User: A glutamate on my target, a bacterial SH3 domain from Lachnospiraceae, meets both chains of an antibody Fv. How is it held?

Target: MSEERKENQSVQTAASDTKNENIKILGVIESCGYLRVRKEPNKEADVIATIPVGTMVELVNDEVIDGFYAVHIEAGDGYCMADYIHITYPEKE

Starting Fv: VH: QVQLVQSGAEVKKPGSSVKVSCKASGGTFSIYAIHWVRQAPGQGLEWIGRILALLDSTNYNQKFKGRATITADKSTSTAYMELSSLRSEDTAVYYCARSGDPSSFYFDYWGQGTLVTVSS VL: QIQLTQSPSSLSASVGDRVTITCSASSSFNPLYWYQQKPGKAPKAWIYYTSKLQSGVPSRFSGSGSGTDYTLTISSLQPEDFATYYCQQQYGLLATFGGGTKVEIK

Here is the predicted structure of the unmutated complex.
């Protein structure tokens, strides 16, 4: 039991409170050159796209699934490692 | 709907500068990069650069580094592109554009274009 | 730096013809996009992520490609399809357009 990922639970809890119909949940890509978007929420799943640092990505929701967020991208929905995403909540318009 | 409305046509002398504006409406301004693309008469599209206002992040085509400056004003949802040391070959229609997807460089939305004429 | 080589630079075709435009990219891992532009108008988003049609684009258009070679095909050219088509690709936080292909009436 070496995985102390209580930060994932904390992030999931905080982020889940902003899940509304008209509010986008956005992530800032940090701490890597490119972030892989995977077909399933695990490190062995096929990579369907990469997103460079310095871009934003839209999250499906704020739930962390096996250390991943579900994301919306133009290639289709996929999964990104949560460790490289800083969630931000823009003002509702 | 997302709309990008640009400032009007400009006539400039060589050696001067021009600053074109692009006002965005219909969505959250700061999370979508605003890109600038130009097209000289009878020529193709040429990407100039972009700004992502939320991160205050800019990137430029190397050809325009040192002459182009892209800025944004979040309070007015307006991006600007300033081109200095103008030459006749800078005569072009200048467009702003953005994606519908924050992570993409696919330009779903385009401004109407701003003709900049540089005449001696 | 990304280079996109688009060919042909122009072509003449008749209504009903099958038209194929190619775009050779220097990178095989980045999305490739297509735009249609008519004289005096801003470009219109046309095909995204290599093969997906923008809403409102007729089904006679298709996009395909893998690696560095990409195509836009019009299966049966219509009068409203005479335009210039541009490919575009992202590399990191930079973008590049191809040189364009003008499709003219024969």
């Amino acid at each position: 039991m070496s995985e102390e990922r209580k930060e994932n639970q904390s992030v999931q809890t905080a982020a889940s409170d902003t899940k509304n119909e008209n509010i986008k949940i956005l992530g800032v890509i940090e701490s890597c050159g490119y972030l892989r978007v995977r077909k399933e929420p695990n490190k062995e799943a096929d990579v369907i796209a990469t997103i460079p640092v310095g871009t934003m990505v839209e999250l499906v929701n704020d739930e962390v699934i096996d250390g991943f967020y579900a994301v919306h991208i133009e290639a289709g929905d996929g999964y990104c490692m949560a460790d490289y995403i800083h969630i931000t909540y823009p003002e509702k318009e | 709907q997302v709309q990008l409305v640009q400032s009007g046509a400009e006539v400039k002398k060589p050696g001067s500068s021009v600053k074109v504006s692009c006002k965005a409406s219909g969505g959250t301004f700061s999370i979508y990069a605003i890109h600038w693309v130009r097209q000289a008469p009878g020529q193709g599209l040429e990407w100039i650069g972009r700004i992502l206002a939320l991160l205050d992040s800019t990137n430029y085509n190397q050809k325009f580094k040192g002459r182009a400056t892209i800025t944004a004003d979040k309070s007015t949802s307006t991006a600007y592109m300033e081109l200095s040391s103008l030459r006749s070959e800078d005569t072009a229609v200048y467009y702003c554009a953005r994606s519908g997807d924050p992570s993409s460089f696919y330009f779903d939305y385009w401004g109407q274009g701003t003709l900049v004429t540089v005449s001696s | 730096q990304i280079q996109l080589t688009q060919s042909p630079s122009s072509l003449s075709a008749s209504v009903g013809d099958r038209v194929t435009i190619t775009c050779s990219a220097s990178s095989s891992f980045n999305p490739l996009y297509w735009y249609q532009q008519k004289p005096g108008k801003a470009p219109k988003a046309w095909i995204y992520y290599t093969s997906k049609l923008q809403s409102g684009v007729p089904s006679r258009f298709s996009g395909s490609g893998s690696g560095t070679d990409y195509t836009l095909t019009i299966s049966s050219l219509q009068p409203e399809d005479f335009a210039t088509y541009y490919c575009q690709q992202q590399y990191g936080l930079l973008a590049t357009f191809g040189g364009g292909t003008k499709v003219e009436i024969k």

Expert: Numbering each chain sequentially, that is target Glu74. It hydrogen-bonds with VH Ser104 and VL Tyr33, while VH Leu52, Leu54 and Pro102 gather around target Met56. Every structure and outcome here reflects a computed picture of the interface rather than a measurement.

User: Is binding enhanced by the VH S103T variant?

Expert: No, it is predicted to be diminished relative to the starting design, our baseline. Ser103 rests against target Ile51 and forms a backbone-to-backbone hydrogen bond with target Met56. Threonine yields no reliable pose, perhaps because its extra methyl crowds that pairing.

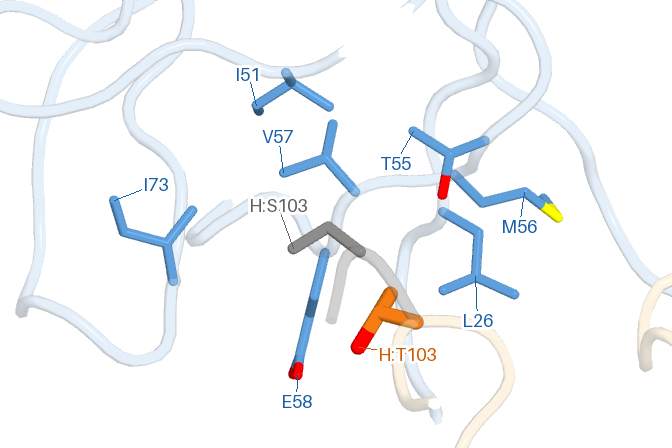
VH S103T, with the old side chain gray, the new one orange, and target residues including Ile51 and Met56 blue. In every panel, a dashed line is a polar contact in that particular model; the text counts only contacts that most of the models share.

User: How does VH I34T rate as a mutation?

Expert: Neutral, most likely, for predicted binding. Neither residue steadily touches the target, and VH Leu55 loses contact with target Gly54 at no evident cost.

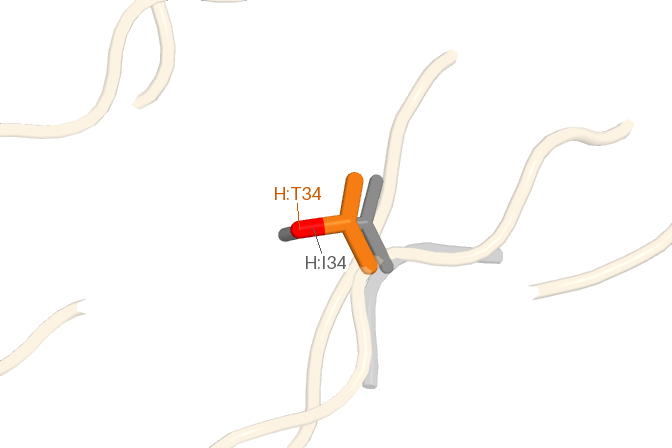
VH I34T, with no target residue close enough to draw.

User: Would VL Y48R raise or lower binding?

Expert: It is expected to lower it sharply. This framework tyrosine lies against target Glu74. Arginine offers a complementary charge, yet leaves the complex without a dependable pose.

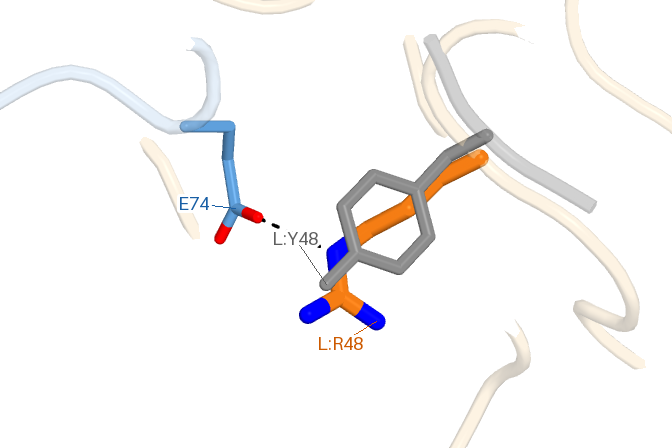
VL Y48R beside target Glu74.

User: Does VH S104H enhance binding?

Expert: No, predicted binding is greatly diminished. Serine's small hydroxyl hydrogen-bonds to target Glu74. With histidine the docking becomes uncertain, possibly because a ring cannot fit there.

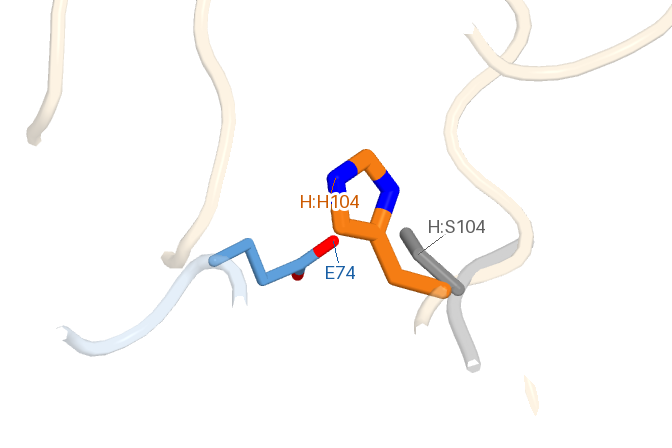
VH S104H overlaid on the baseline pose, with target Glu74.

User: How would you rate VH D101E?

Expert: Probably neutral, by the predictions. Asp101 hydrogen-bonds to the backbone of target Glu74 but sits near its negative charge. Glutamate gives up that bond and approaches target Glu58 instead, exchanging one acidic neighbor for another.

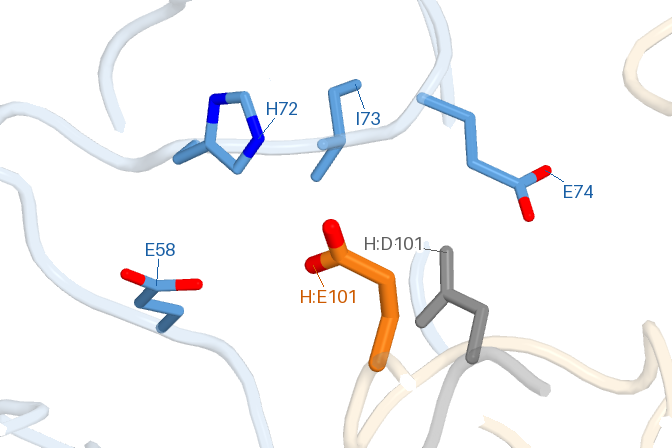
VH D101E with target Glu58, His72, Ile73 and Glu74.

User: Should VH S104Y raise or lower binding?

Expert: Lower it, the predictions suggest. Serine's bond to target Glu74 again gives way to an unresolved complex. Tyrosine is larger than histidine yet costs less, so size alone cannot explain the ranking.

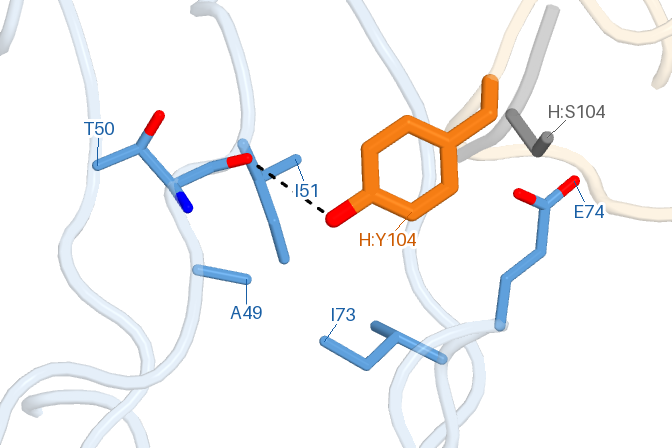
VH S104Y near target Ile51, Ile73 and Glu74.

User: Is binding enhanced by VL Y48T?

Expert: No, it is predicted to fall steeply, and no trustworthy pose emerges. Threonine retains a hydroxyl but is probably too short to replace the ring against target Glu74.

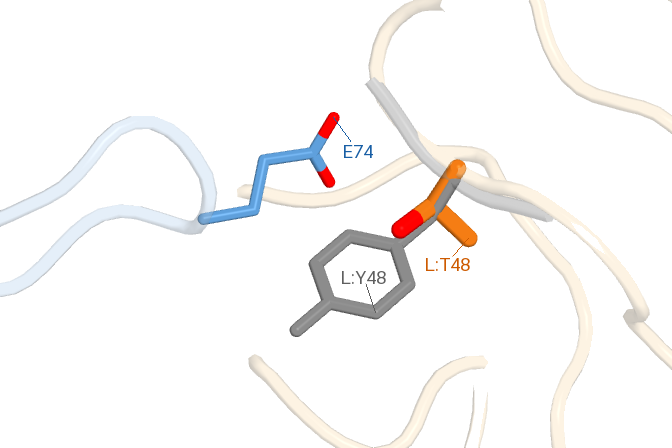
VL Y48T overlaid on the baseline pose, with target Glu74.

User: How does VH S103L rate?

Expert: Very harmful to predicted binding. Serine's contacts with target Ile51 and Met56 give way to uncertain docking. Leucine fares worse than threonine, suggesting little room where the two backbones meet.

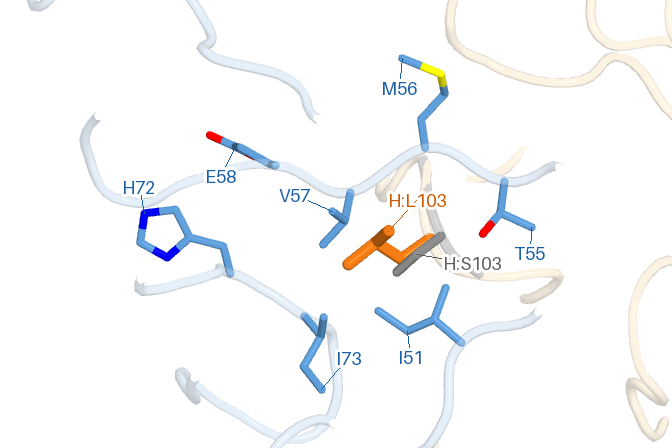
VH S103L overlaid on the baseline pose, near target Ile51 and Met56.

User: Would VH L55N move binding up or down?

Expert: Far down, as modelled. Leu55 in CDR-H2 covers target Val28 and Gly54. Asparagine is similar in size but polar, and its failure to dock convincingly suggests this patch needs a nonpolar partner.

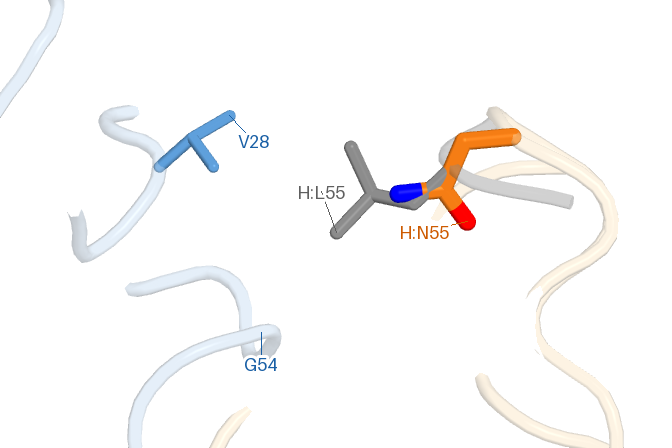
VH L55N with target Val28 and Gly54.

User: Does the VH Y32D variant enhance binding?

Expert: No, predicted binding is essentially unaltered. Tyr32 in CDR-H1 only grazes target Lys24, and aspartate makes no steady contact. As the pose shifts, VH Ile31 reaches target Pro90, and VH Arg50 and Pro102 hydrogen-bond to the target backbone at Gly54 and Met56, respectively. VH Asp101 loses its bond to target Glu74, so gains and losses may cancel.

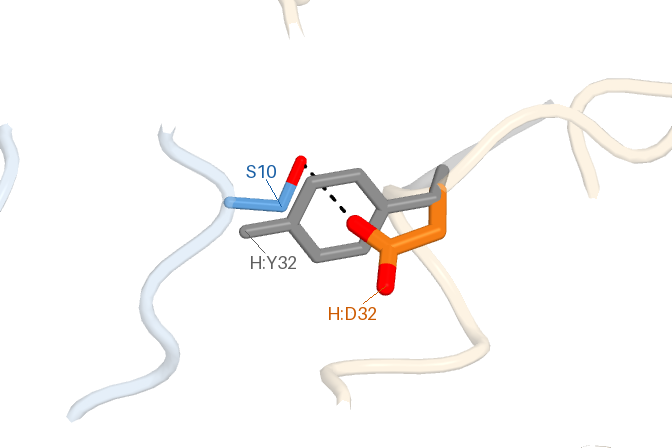
VH Y32D with target Ser10, the baseline binder overlaid on the new pose.

User: What is your rating of VL L93F?

Expert: Harmful, according to the predictions. Leu93 in CDR-L3 sits against target Pro52 and Gly54. Phenylalanine is also hydrophobic but gives no settled pose, perhaps because its rigid ring fits poorly.

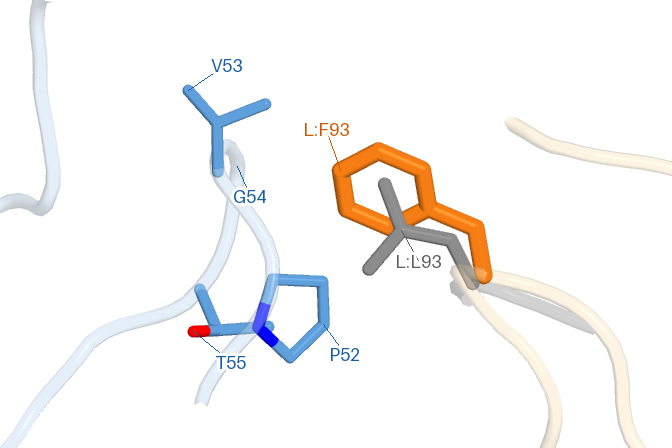
VL L93F overlaid on the baseline pose, near target Pro52 and Gly54.

User: Would VL Y48K raise or lower binding?

Expert: It is expected to lower it, though less than arginine or threonine does. The docking is again uncertain. Positive charge apparently cannot substitute for tyrosine's broad contact with target Glu74.

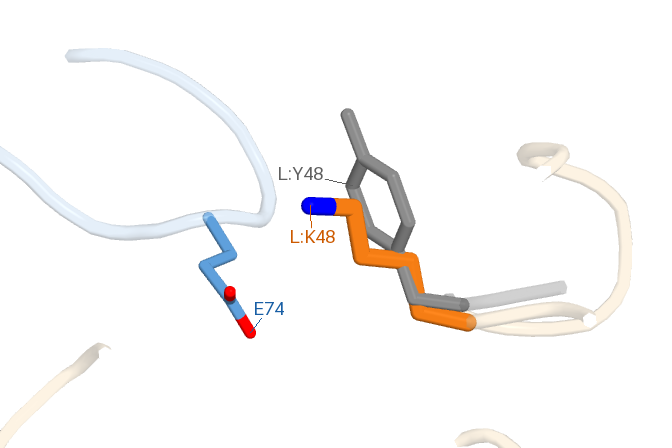
VL Y48K beside target Glu74.

User: Is binding enhanced by VH Y32F?

Expert: Yes, predicted binding is enhanced, and this variant replaces the start as the baseline. Where tyrosine brushes target Lys24, phenylalanine settles against target Ile23 in a shifted pose. Removing the hydroxyl plausibly suits that nonpolar neighbor, which VH Ile31 now touches too.

The benefit may also come from farther away. VH Arg98 gains a salt bridge with target Glu21, VH Arg50 bonds to the backbone of target Gly54, and VH Asp101 no longer sits near the like charge of target Glu74.

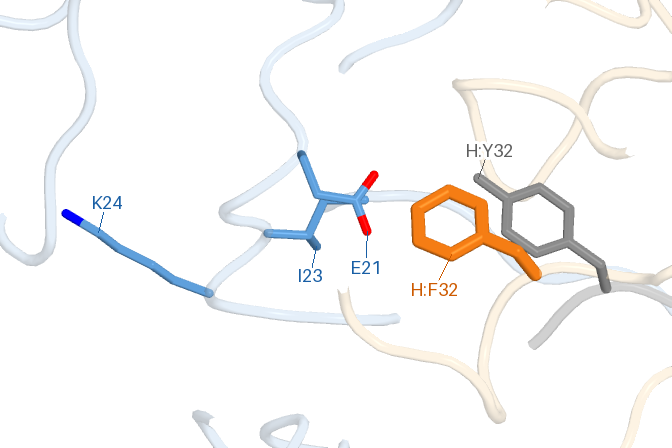
VH Y32F with target Glu21, Ile23 and Lys24.

User: How does VH T28Y rate on that baseline?

Expert: Strongly beneficial for predicted binding, so it joins Y32F in the baseline. Thr28 in CDR-H1 hydrogen-bonds through its backbone to target Glu21. Tyrosine instead lies against target Glu21, Ile23, Pro90, Glu91 and Lys92, and hydrogen-bonds to the backbone of that isoleucine.

The ring appears to bridge two stretches far apart in the target's sequence, a span that threonine probably cannot cover. The pose shifts again, bringing VL Tyr33 against target Glu74.

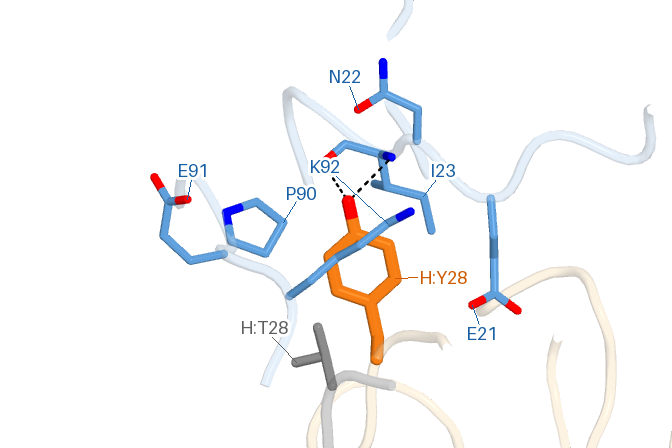
VH T28Y among target Glu21, Ile23, Pro90, Glu91 and Lys92.

User: From there, would VH Y28S raise or lower binding?

Expert: Lower it greatly, as modelled, so tyrosine stays. Serine merely skims target Glu21 and Glu93, losing the broad packing and the bond to target Ile23. A hydroxyl without the ring's reach seems insufficient. In the altered pose, the backbone of VL Gly92 bonds to target Tyr34, while VL Lys52 loses its bond to the backbone of target Glu74.

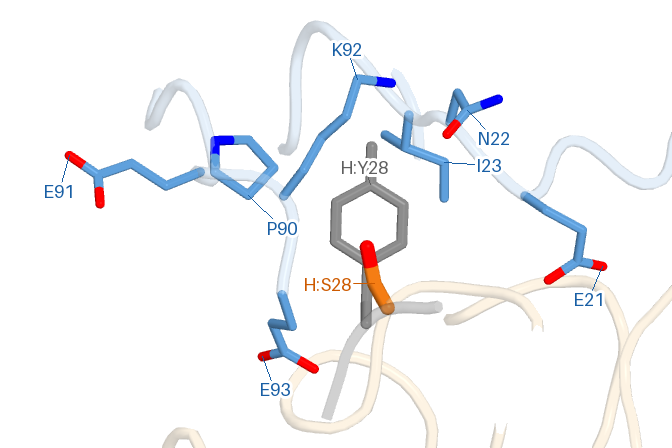
VH Y28S with target Glu21, Ile23 and Pro90 through Glu93.

User: Does VH D108E enhance binding?

Expert: No, it is predicted to be essentially unaltered. Neither acid steadily contacts the target from this CDR-H3 position, so the extra length probably matters little.

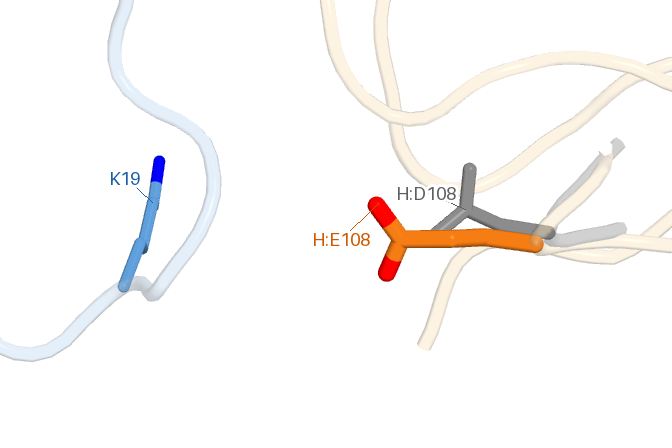
VH D108E with target Lys19.

User: How would you rate VL L93I?

Expert: Most likely harmful to computed binding. Leucine touches target Pro52 and Gly54, whereas isoleucine keeps only the glycine. Together with the phenylalanine result, this suggests that shape matters beyond hydrophobicity. Elsewhere, VL Ser55 gains contact with target Asp17, while VH Leu55 loses target Gly54.

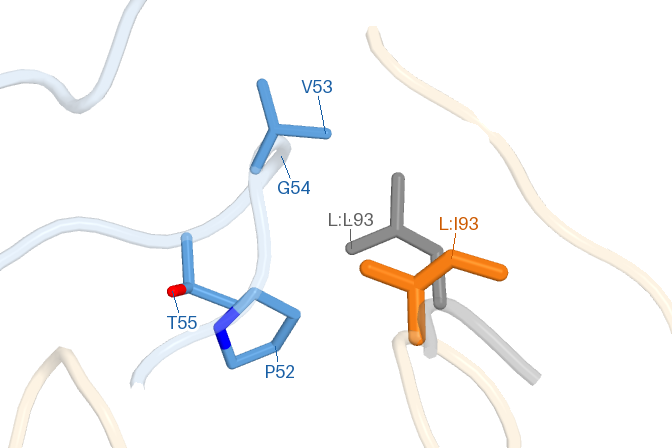
VL L93I with target Pro52, Val53, Gly54 and Thr55.

User: Which design ranks best overall?

Expert: The one carrying VH Y32F and T28Y. Its predicted binding is far better than the start's, though confidence in the modelled interface is moderate.

Its sequence: VH: QVQLVQSGAEVKKPGSSVKVSCKASGGYFSIFAIHWVRQAPGQGLEWIGRILALLDSTNYNQKFKGRATITADKSTSTAYMELSSLRSEDTAVYYCARSGDPSSFYFDYWGQGTLVTVSS VL: QIQLTQSPSSLSASVGDRVTITCSASSSFNPLYWYQQKPGKAPKAWIYYTSKLQSGVPSRFSGSGSGTDYTLTISSLQPEDFATYYCQQQYGLLATFGGGTKVEIK

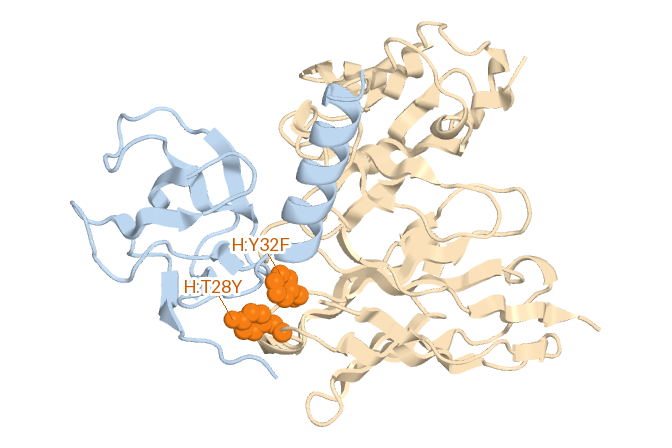
The whole final complex, target pale blue and binder pale orange, with the VH T28Y and Y32F side chains as orange spheres.

User: What does this target want from a binder?

Expert: The predictions favor aromatic CDR-H1 residues against target Glu21 and Ile23: VH Phe32, and VH Tyr28, which also reaches target Pro90 through Lys92. In CDR-H3 they favor small side chains, with VH Ser103 pairing with the backbone of target Met56 and VH Ser104 bonding to target Glu74.

Leucines suit the nonpolar surfaces, with VH Leu52 and Leu54 on target Met56, VH Leu55 on target Val28, and VL Leu93 on target Pro52. VL Tyr33 and Tyr49 flank target Glu74. Tyrosine is also preferred at VL position 48, although its direct contact is absent from the final model.

The predictions argue against enlarging either CDR-H3 serine, shrinking VH Tyr28, making VH Leu55 polar, reshaping VL Leu93, or trading VL Tyr48 for a short or positively charged side chain.